A glutamine on one helix of the target, L-rhamnose 1-epimerase, sat at the crossroads of this site, where two helices of a 69-residue minibinder met it.

Target sequence: MQRVCFVLQLRPERMDEYLTAHEQVWPEMLEALSEAGWHNYSLFVRESDGLVVGYLETDDFASAQKRMAETDVNARWQANMAEFFVSDGSNPDQLMTPLFEYFHLA

Starting binder: MSELDRMTEEFVEEIRREFGPEQAEVARGQLDRVMRGVPDITPERFRGVQMQVHMMSEMTDMALRRAAQ

Modelled complex:
Amino acid sequence: MQRVCFVLQLRPERMDEYLTAHEQVWPEMLEALSEAGWHNYSLFVRESDGLVVGYLETDDFASAQKRMAETDVNARWQANMAEFFVSDGSNPDQLMTPLFEYFHLA
Amino acid sequence: MSELDRMTEEFVEEIRREFGPEQAEVARGQLDRVMRGVPDITPERFRGVQMQVHMMSEMTDMALRRAAQ
């Protein structure tokens, strides 16, 4: 089992819209995530500035990522989510970053 | 060649250099699906999709490296 963690920097002015979108995640998208092997998937937000921390567990992330990349629903979802992260001239490489697991207590 | 096609080729080559040909092929397929499923996608929104794809490639690379240890 692999534990995966990442951060996303939302456009702060769009944070409420982003959170609202996740109250109504398409049922087809939820099924695709589960079938690709995403488990215990959580998104945490720091409301002061729109920093999001994502956490998930999977048996094989490389396989899960490939399966997800091959779905039409994921393509539509990613296109819909893109507007929340694109900014005018900021540093895009700092906006979405995987994190290294430093410590784990079973 | 359209602007989105040029953006795709440049991005896929960047992924190939950073993460290898397998991830580049996955990224190309994913961007092709986005262009088919959202045919009027703007270049700005398409770049936001590319940012998401790049992070997925980074996470895949990290997972593959840890599995090899």

That glutamine was Gln78. Nearby, the target offered the acidic Asp72 and Glu83 and a hydrophobic surface that included Phe6, Phe61, Met96 and Pro98. All structures and outcomes here came from modelling, and none was checked by experiment. Each mutant was built on the running best and compared with it. Replaced residues belong to the binder, and the partners they touch belong to the target.

## Mutant 1: M51A

Met51, on the binder's third helix, lay against Pro92, Leu95 and Met96. Cutting it back with M51A was predicted to be harmless. Alanine only grazed Pro92 and Met96, which suggested that this packing contributed little. The starting design remained the running best.

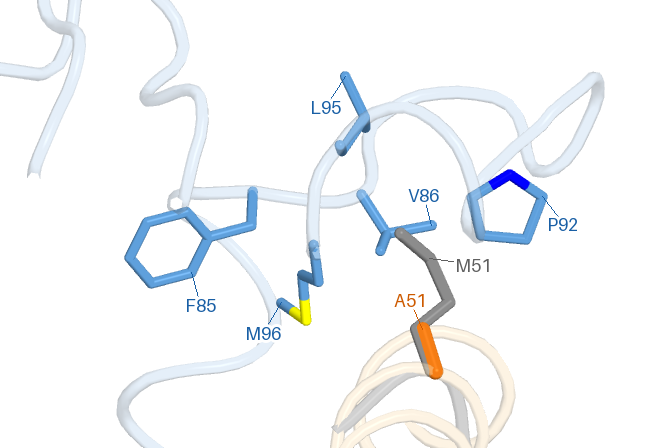
M51A near the target's Pro92, Leu95 and Met96, with the old side chain gray, the new one orange and target residues blue. The close-ups each come from a single predicted structure, whose polar contacts are dashed; the text counts only contacts that most of the models share.

## Mutant 2: R33Y+M56L

Arg33, on the second helix, formed a salt bridge with Asp72, hydrogen-bonded to the Glu70 backbone and packed against Glu70, Thr71 and Ala75. Met56 touched Trp38 and Gln65. Predicted binding was essentially unchanged, and the pair was not kept. Tyrosine retained the backbone bond and lay along Glu70, Thr71 and Asp72, perhaps making up for the salt bridge. Leucine held only Gln65.

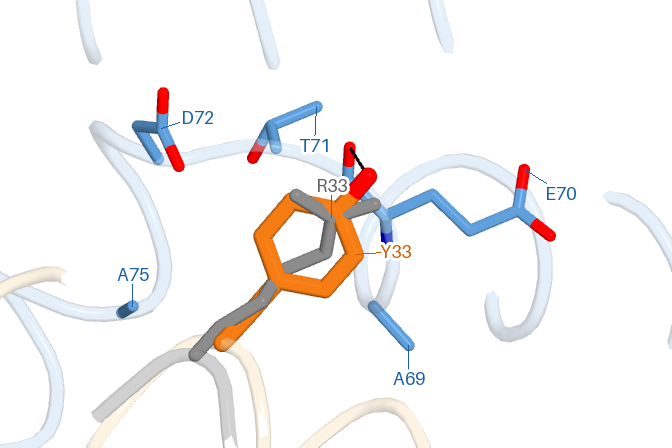
R33Y beside the target's Glu70, Thr71, Asp72 and Ala75.

## Mutant 3: M51F

M51F put an aromatic ring where methionine had met Pro92, Leu95 and Met96. This made no real difference to predicted binding, so methionine stayed. The ring rested on Pro92 and Met96. Since alanine had done equally well, side-chain size seemed unimportant here.

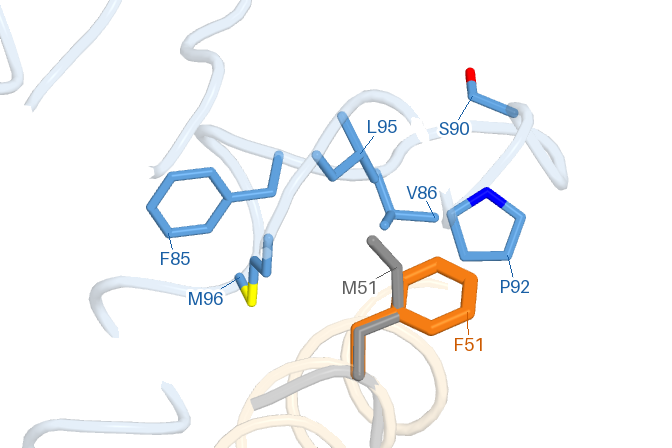
M51F with the target's Pro92, Leu95 and Met96.

## Mutant 4: E44Q+R45E+V49I

On the third helix, Glu44 touched Val86 and Val49 touched Gln78 and Ala79. Arg45 packed against Ala79, bonded to its backbone and paired with Glu83. The mutant was expected to be a weaker binder and was dropped. Gln44 made only glancing contacts, Ile49 additionally reached Ala82, and Glu45 put a negative charge beside Glu83. Repulsion was a plausible cause, but the binder's Gln52 also lost its hold on the target's Gln78.

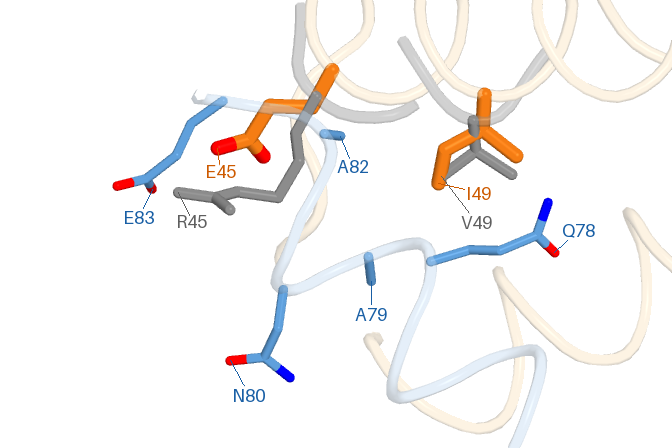
V49I and R45E facing the target's Gln78, Ala79, Ala82 and Glu83.

## Mutant 5: Q30R+E44D

Gln30, on the second helix, touched Ala69 and hydrogen-bonded to Gln78, while Glu44 leaned on Val86. Together the replacements were predicted to impair binding, and neither was retained. Arginine preserved both interactions, but the shorter aspartate lost steady contact with the target. Either that loss or the bulkier, charged residue at position 30 could have been responsible.

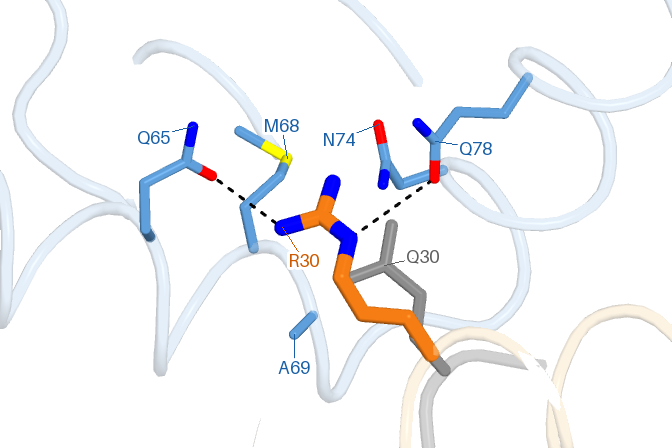
Q30R near the target's Ala69 and Gln78.

## Mutant 6: E58S+R66Q+A68S

Of these third-helix residues, Glu58 touched Pro98, whereas Arg66 and Ala68 had no lasting partner. Predicted binding was stronger, and this became the running best. Ser58 still met Pro98, Gln66 packed against Phe100, and Ser68 stayed clear. Elsewhere, the binder's Gln23 gained a hydrogen bond to the target's Gln65. Neutral residues may have suited this nonpolar stretch better than charged ones, though no single replacement could be credited.

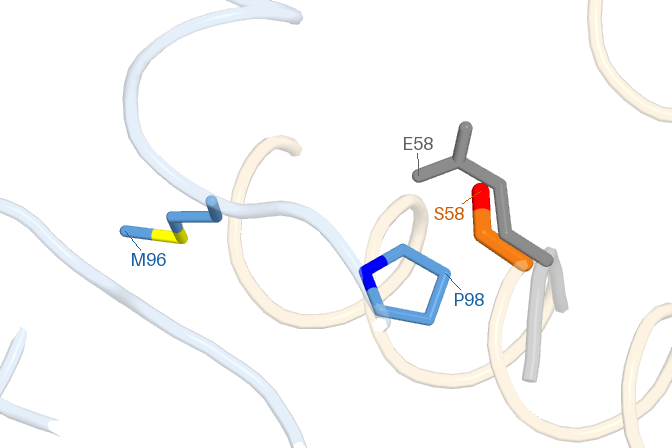
E58S beside the target's Met96 and Pro98.

## Mutant 7: Q30K+R45K

Lysines replaced Gln30, which bonded to Gln78, and Arg45, which engaged Ala79 and Glu83. This was predicted to be very harmful and was discarded. Lys30 touched Ala69 without the hydrogen bond, and Lys45 kept only the salt bridge. Lysine's single amino group has fewer bonding options than an amide or guanidinium, but the two effects could not be separated.

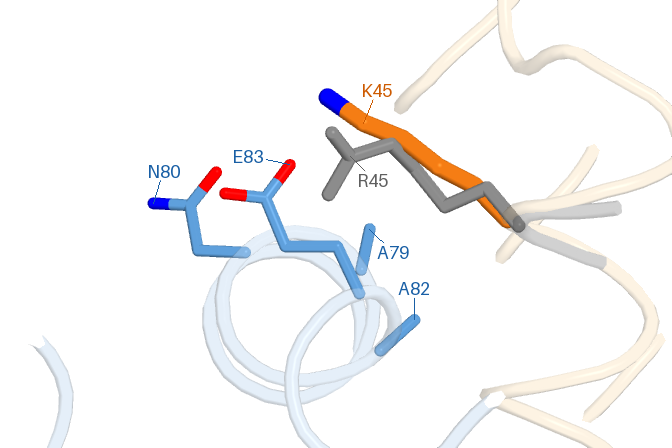
R45K facing the target's Ala79 and Glu83.

## Mutant 8: R45S+A63L

Serine replaced Arg45, the partner of Ala79 and Glu83, and leucine replaced Ala63, which only brushed Gln2 and Phe61. Predicted binding held level, leaving the running best in place. Ser45 hardly reached the target, while Leu63 packed against Phe61. Either arginine was dispensable or the new packing offset its loss, so its missing contacts need not have explained the lysine result.

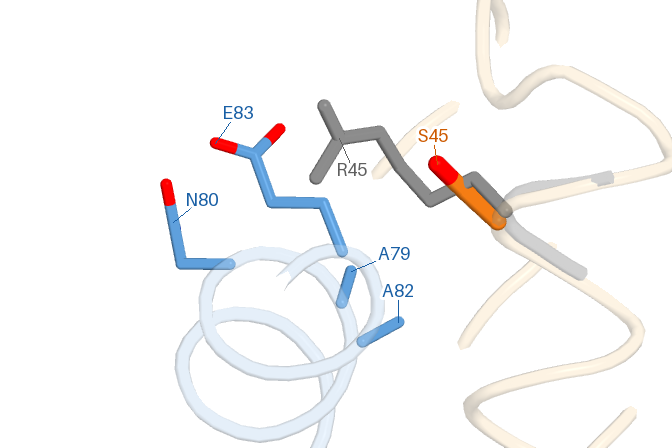
R45S near the target's Ala79, Ala82 and Glu83.

## Mutant 9: Q52G

Gln52, on the third helix, hydrogen-bonded to the Gln78 backbone and nestled against Gln78, Phe85 and Met96. With Q52G, predicted binding was much weaker, so glutamine stayed. Glycine made only faint contact with Met96. The bond and the packing vanished together, and glycine's flexibility may also have loosened the helix.

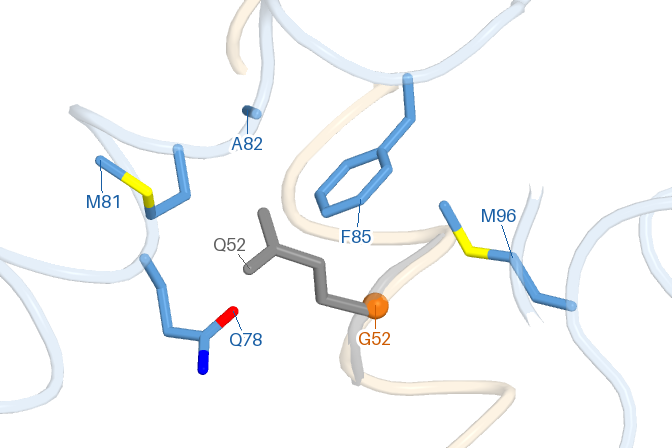
Q52G among the target's Gln78, Phe85 and Met96.

## Mutant 10: M51R+M55R

In the running best, Met51 touched Phe85, Leu95 and Met96, and Met55 touched Phe6 and Met96. Two arginines here were predicted to impair binding severely and were rejected. Arg51 made little contact, while Arg55 lay against Phe85 and Met96. Burying charge on this greasy surface was probably costly. Position 51's earlier tolerance pointed toward position 55, but that tolerance had covered only nonpolar residues.

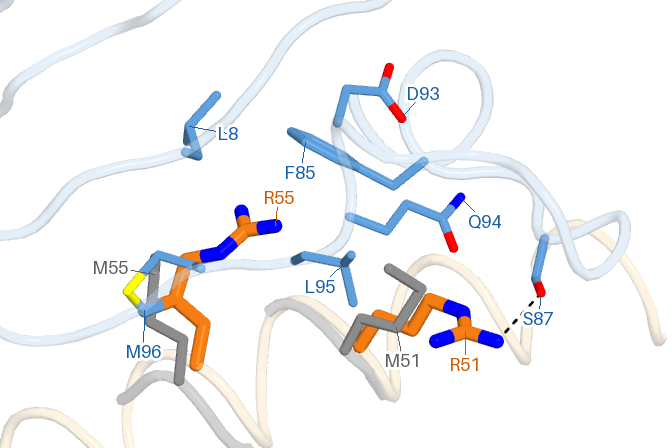
M55R and M51R near the target's Leu8, Phe85, Leu95 and Met96.

## Mutant 11: R33D

R33D reversed the charge of the arginine that paired with Asp72 and bonded to the Glu70 backbone. The mutant was expected to be a far weaker binder and went no further. Aspartate merely skimmed Ala69, Glu70 and Ala75. It was probably too short to pack there, and its charge was ill suited to an acidic patch.

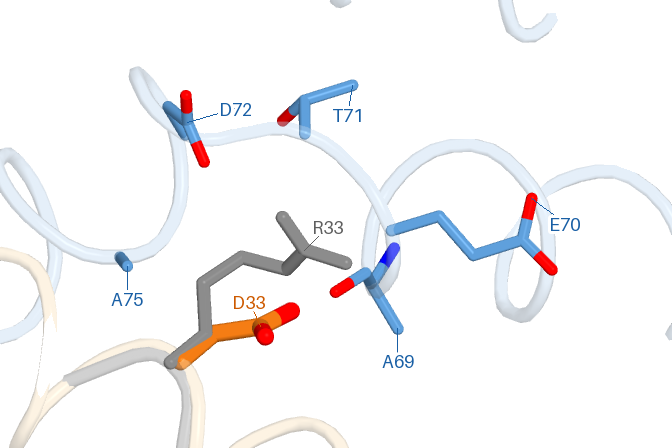
R33D facing the target's Glu70, Asp72 and Ala75.

## Mutant 12: Q30G+H54Y

Gln30 contacted Ala69 and Gln78, while His54, on the third helix, only brushed Asp93. The pair was predicted to be helpful and joined the running best. Gly30 gave up the hydrogen bond, Tyr54 packed against Asp93, and the binder's Gln66 gained a bond to the target's Glu101 backbone. Gln30's bond was apparently not essential. Less bulk there might have let the helices settle closer, consistent with the setbacks in mutants carrying arginine or lysine.

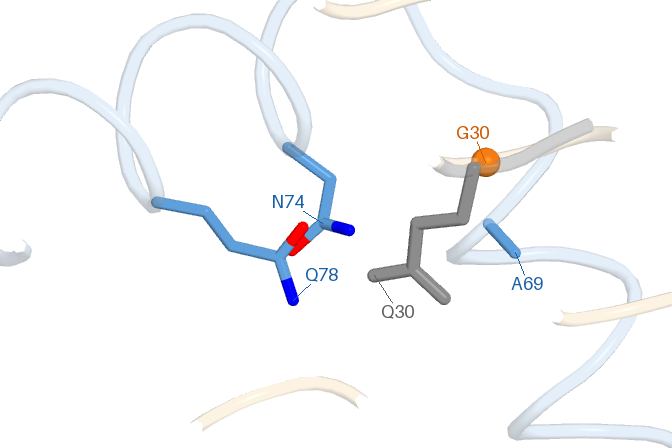
Q30G beside the target's Ala69 and Gln78.

## Mutant 13: Q52F

Q52F substituted a ring for the amide side chain that bonded to the Gln78 backbone and touched Phe85. It was predicted to be strongly harmful and was set aside. Phenylalanine packed widely, against Met81, Ala82, Phe85 and Met96, but could not donate the hydrogen bond. Together with glycine, this suggested that the position needed a well-placed donor more than bulk.

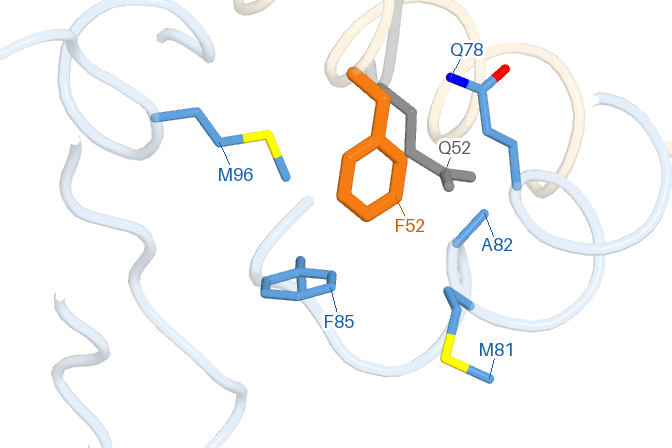
Q52F among the target's Gln78, Met81, Ala82, Phe85 and Met96.

## Mutant 14: R33N+R47L

Arg33 stretched from Glu70 to Ala75, whereas Arg47, on the third helix, had no steady target contact. Predicted binding came out weaker, and both arginines were kept. Asn33 managed only a bond to the Ala69 backbone, and Leu47 remained out of contact. As with aspartate, short reach at position 33 was the likely problem, although an indirect effect of Leu47 was possible.

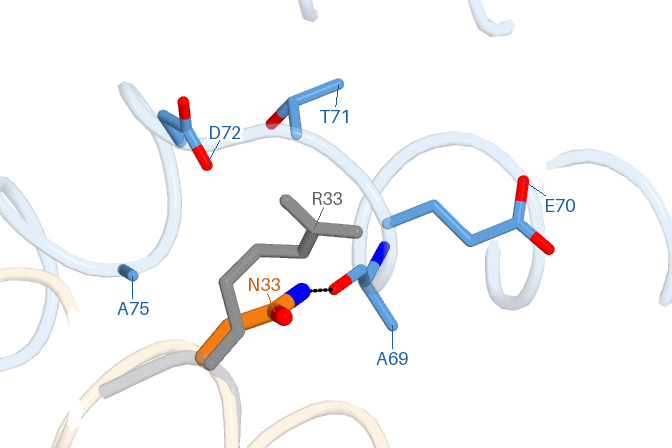
R33N near the target's Ala69, Glu70 and Asp72.

## Mutant 15: Y54M

Tyr54 rested against Asp93 before Y54M removed its ring. The replacement was predicted to be harmless but was not adopted. Methionine found no stable partner, so the Asp93 contact seemed minor. This hinted that Gly30 had contributed to the earlier gain, without proving it.

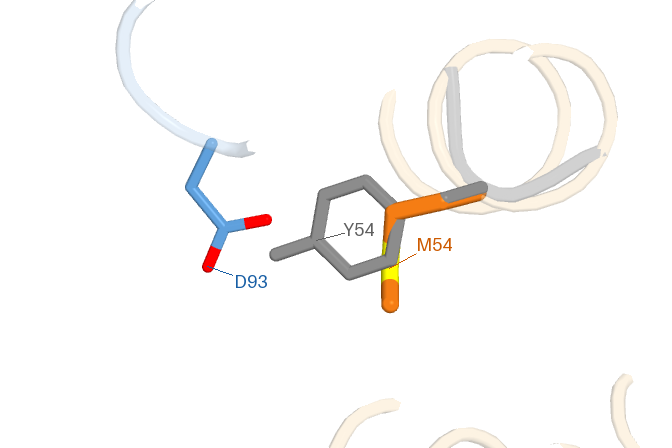
Y54M beside the target's Asp93.

## Mutant 16: R33Q+V53T+M62E

Arg33 paired with Asp72, Val53 grazed Gln78, and Met62 covered Pro98, Leu99 and Phe100. Predicted binding was about the same, so the running best stood. Gln33 packed along Thr71, Asp72 and Ala75, Thr53 still grazed Gln78, and Glu62 retained only Pro98. Like tyrosine, glutamine suggested that reach at position 33 mattered more than positive charge.

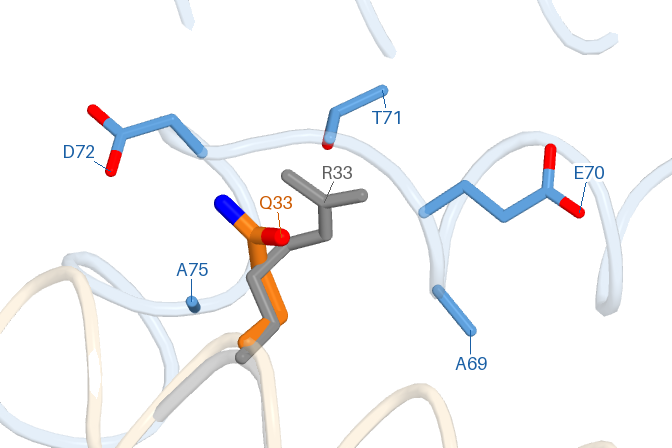
R33Q along the target's Thr71, Asp72 and Ala75.

## Mutant 17: G37V

Gly37, on the second helix, had no steady contact with the target. G37V was predicted to improve binding and was carried forward. Valine packed against Asp72 and Arg76, probably filling an empty space with a compact nonpolar group. Removing a flexible glycine may also have steadied the helix.

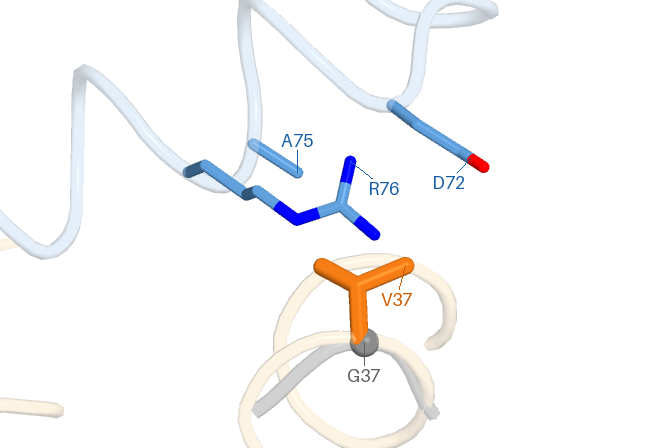
G37V next to the target's Asp72, Ala75 and Arg76.

## Mutant 18: R33Q+M59P

Arg33 engaged Glu70 and Asp72, while Met59, on the third helix, sat against Phe6, Phe61 and Met96. Much weaker binding was predicted, and the pair was abandoned. Gln33 hydrogen-bonded to Asp72 and the Glu70 backbone, but Pro59 kept only Met96. Because R33Q had appeared in a harmless combination, proline was the likelier cause: it lost the aromatic contacts and tends to disrupt helices.

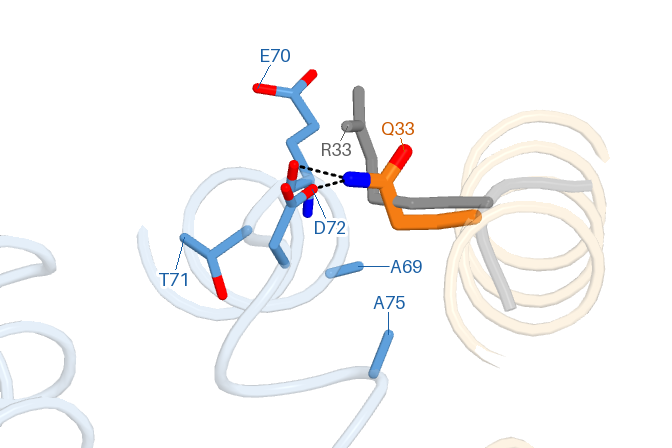
R33Q beside the target's Glu70, Thr71, Asp72 and Ala75.

## Mutant 19: S58P+M59Q+M62F

Ser58 touched Pro98, Met59 met Phe6, Phe61 and Met96, and Met62 spanned Pro98 to Phe100. The combination was predicted to impair binding greatly and was not kept. Pro58 touched Met96 and Pro98, and Phe62 touched Pro98 and Phe100. Gln59 packed among Cys5, Phe6, Phe61 and Pro98 and bonded to the Leu99 backbone. These contacts did not explain the drop, which may have come from a helical proline or a buried polar amide.

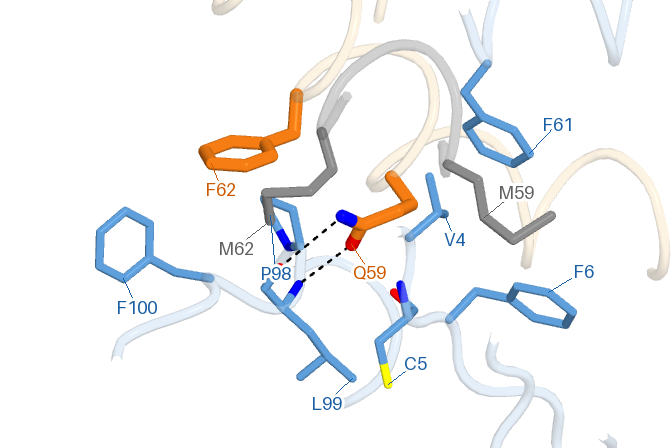
M59Q and M62F near the target's Phe6, Phe61, Pro98, Leu99 and Phe100.

## What this target wants from a binder

The best design overall was mutant 17, carrying Q30G+G37V+H54Y+E58S+R66Q+A68S. It was expected to be a far stronger binder than the start, and its interface was modelled with confidence.

Final binder: MSELDRMTEEFVEEIRREFGPEQAEVARGGLDRVMRVVPDITPERFRGVQMQVYMMSSMTDMALRQASQ

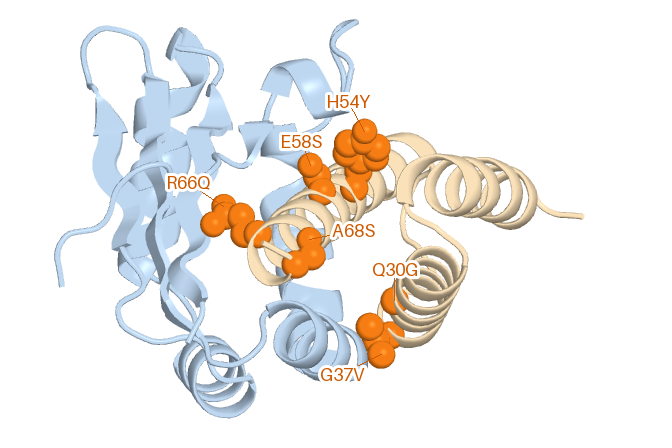
The final complex, with the target pale blue, the binder pale orange and side chains that differ from the start as orange spheres.

The predictions favored glutamine at binder position 52, bonded to the target's Gln78 backbone, and a long side chain at 33 lying along the target's Glu70 to Ala75. Arginine served there, with tyrosine and glutamine tolerated in combinations. They also favored valine at 37 against the target's Asp72 and Arg76 and, less certainly, a small residue at 30 and neutral ones at 58 and 66. The binder's Met55 and Met59 appeared best left hydrophobic, facing the target's Phe6, Phe61, Phe85 and Met96, though neither was replaced alone. Binder positions 51 and 54 accepted varied uncharged residues.

The predictions argued against glycine or phenylalanine at binder position 52 and against short or acidic residues at 33. On evidence from combined replacements, they also disfavored arginines at 51 and 55, long basic residues at 30, an acid facing the target's Glu83, and proline within the third helix.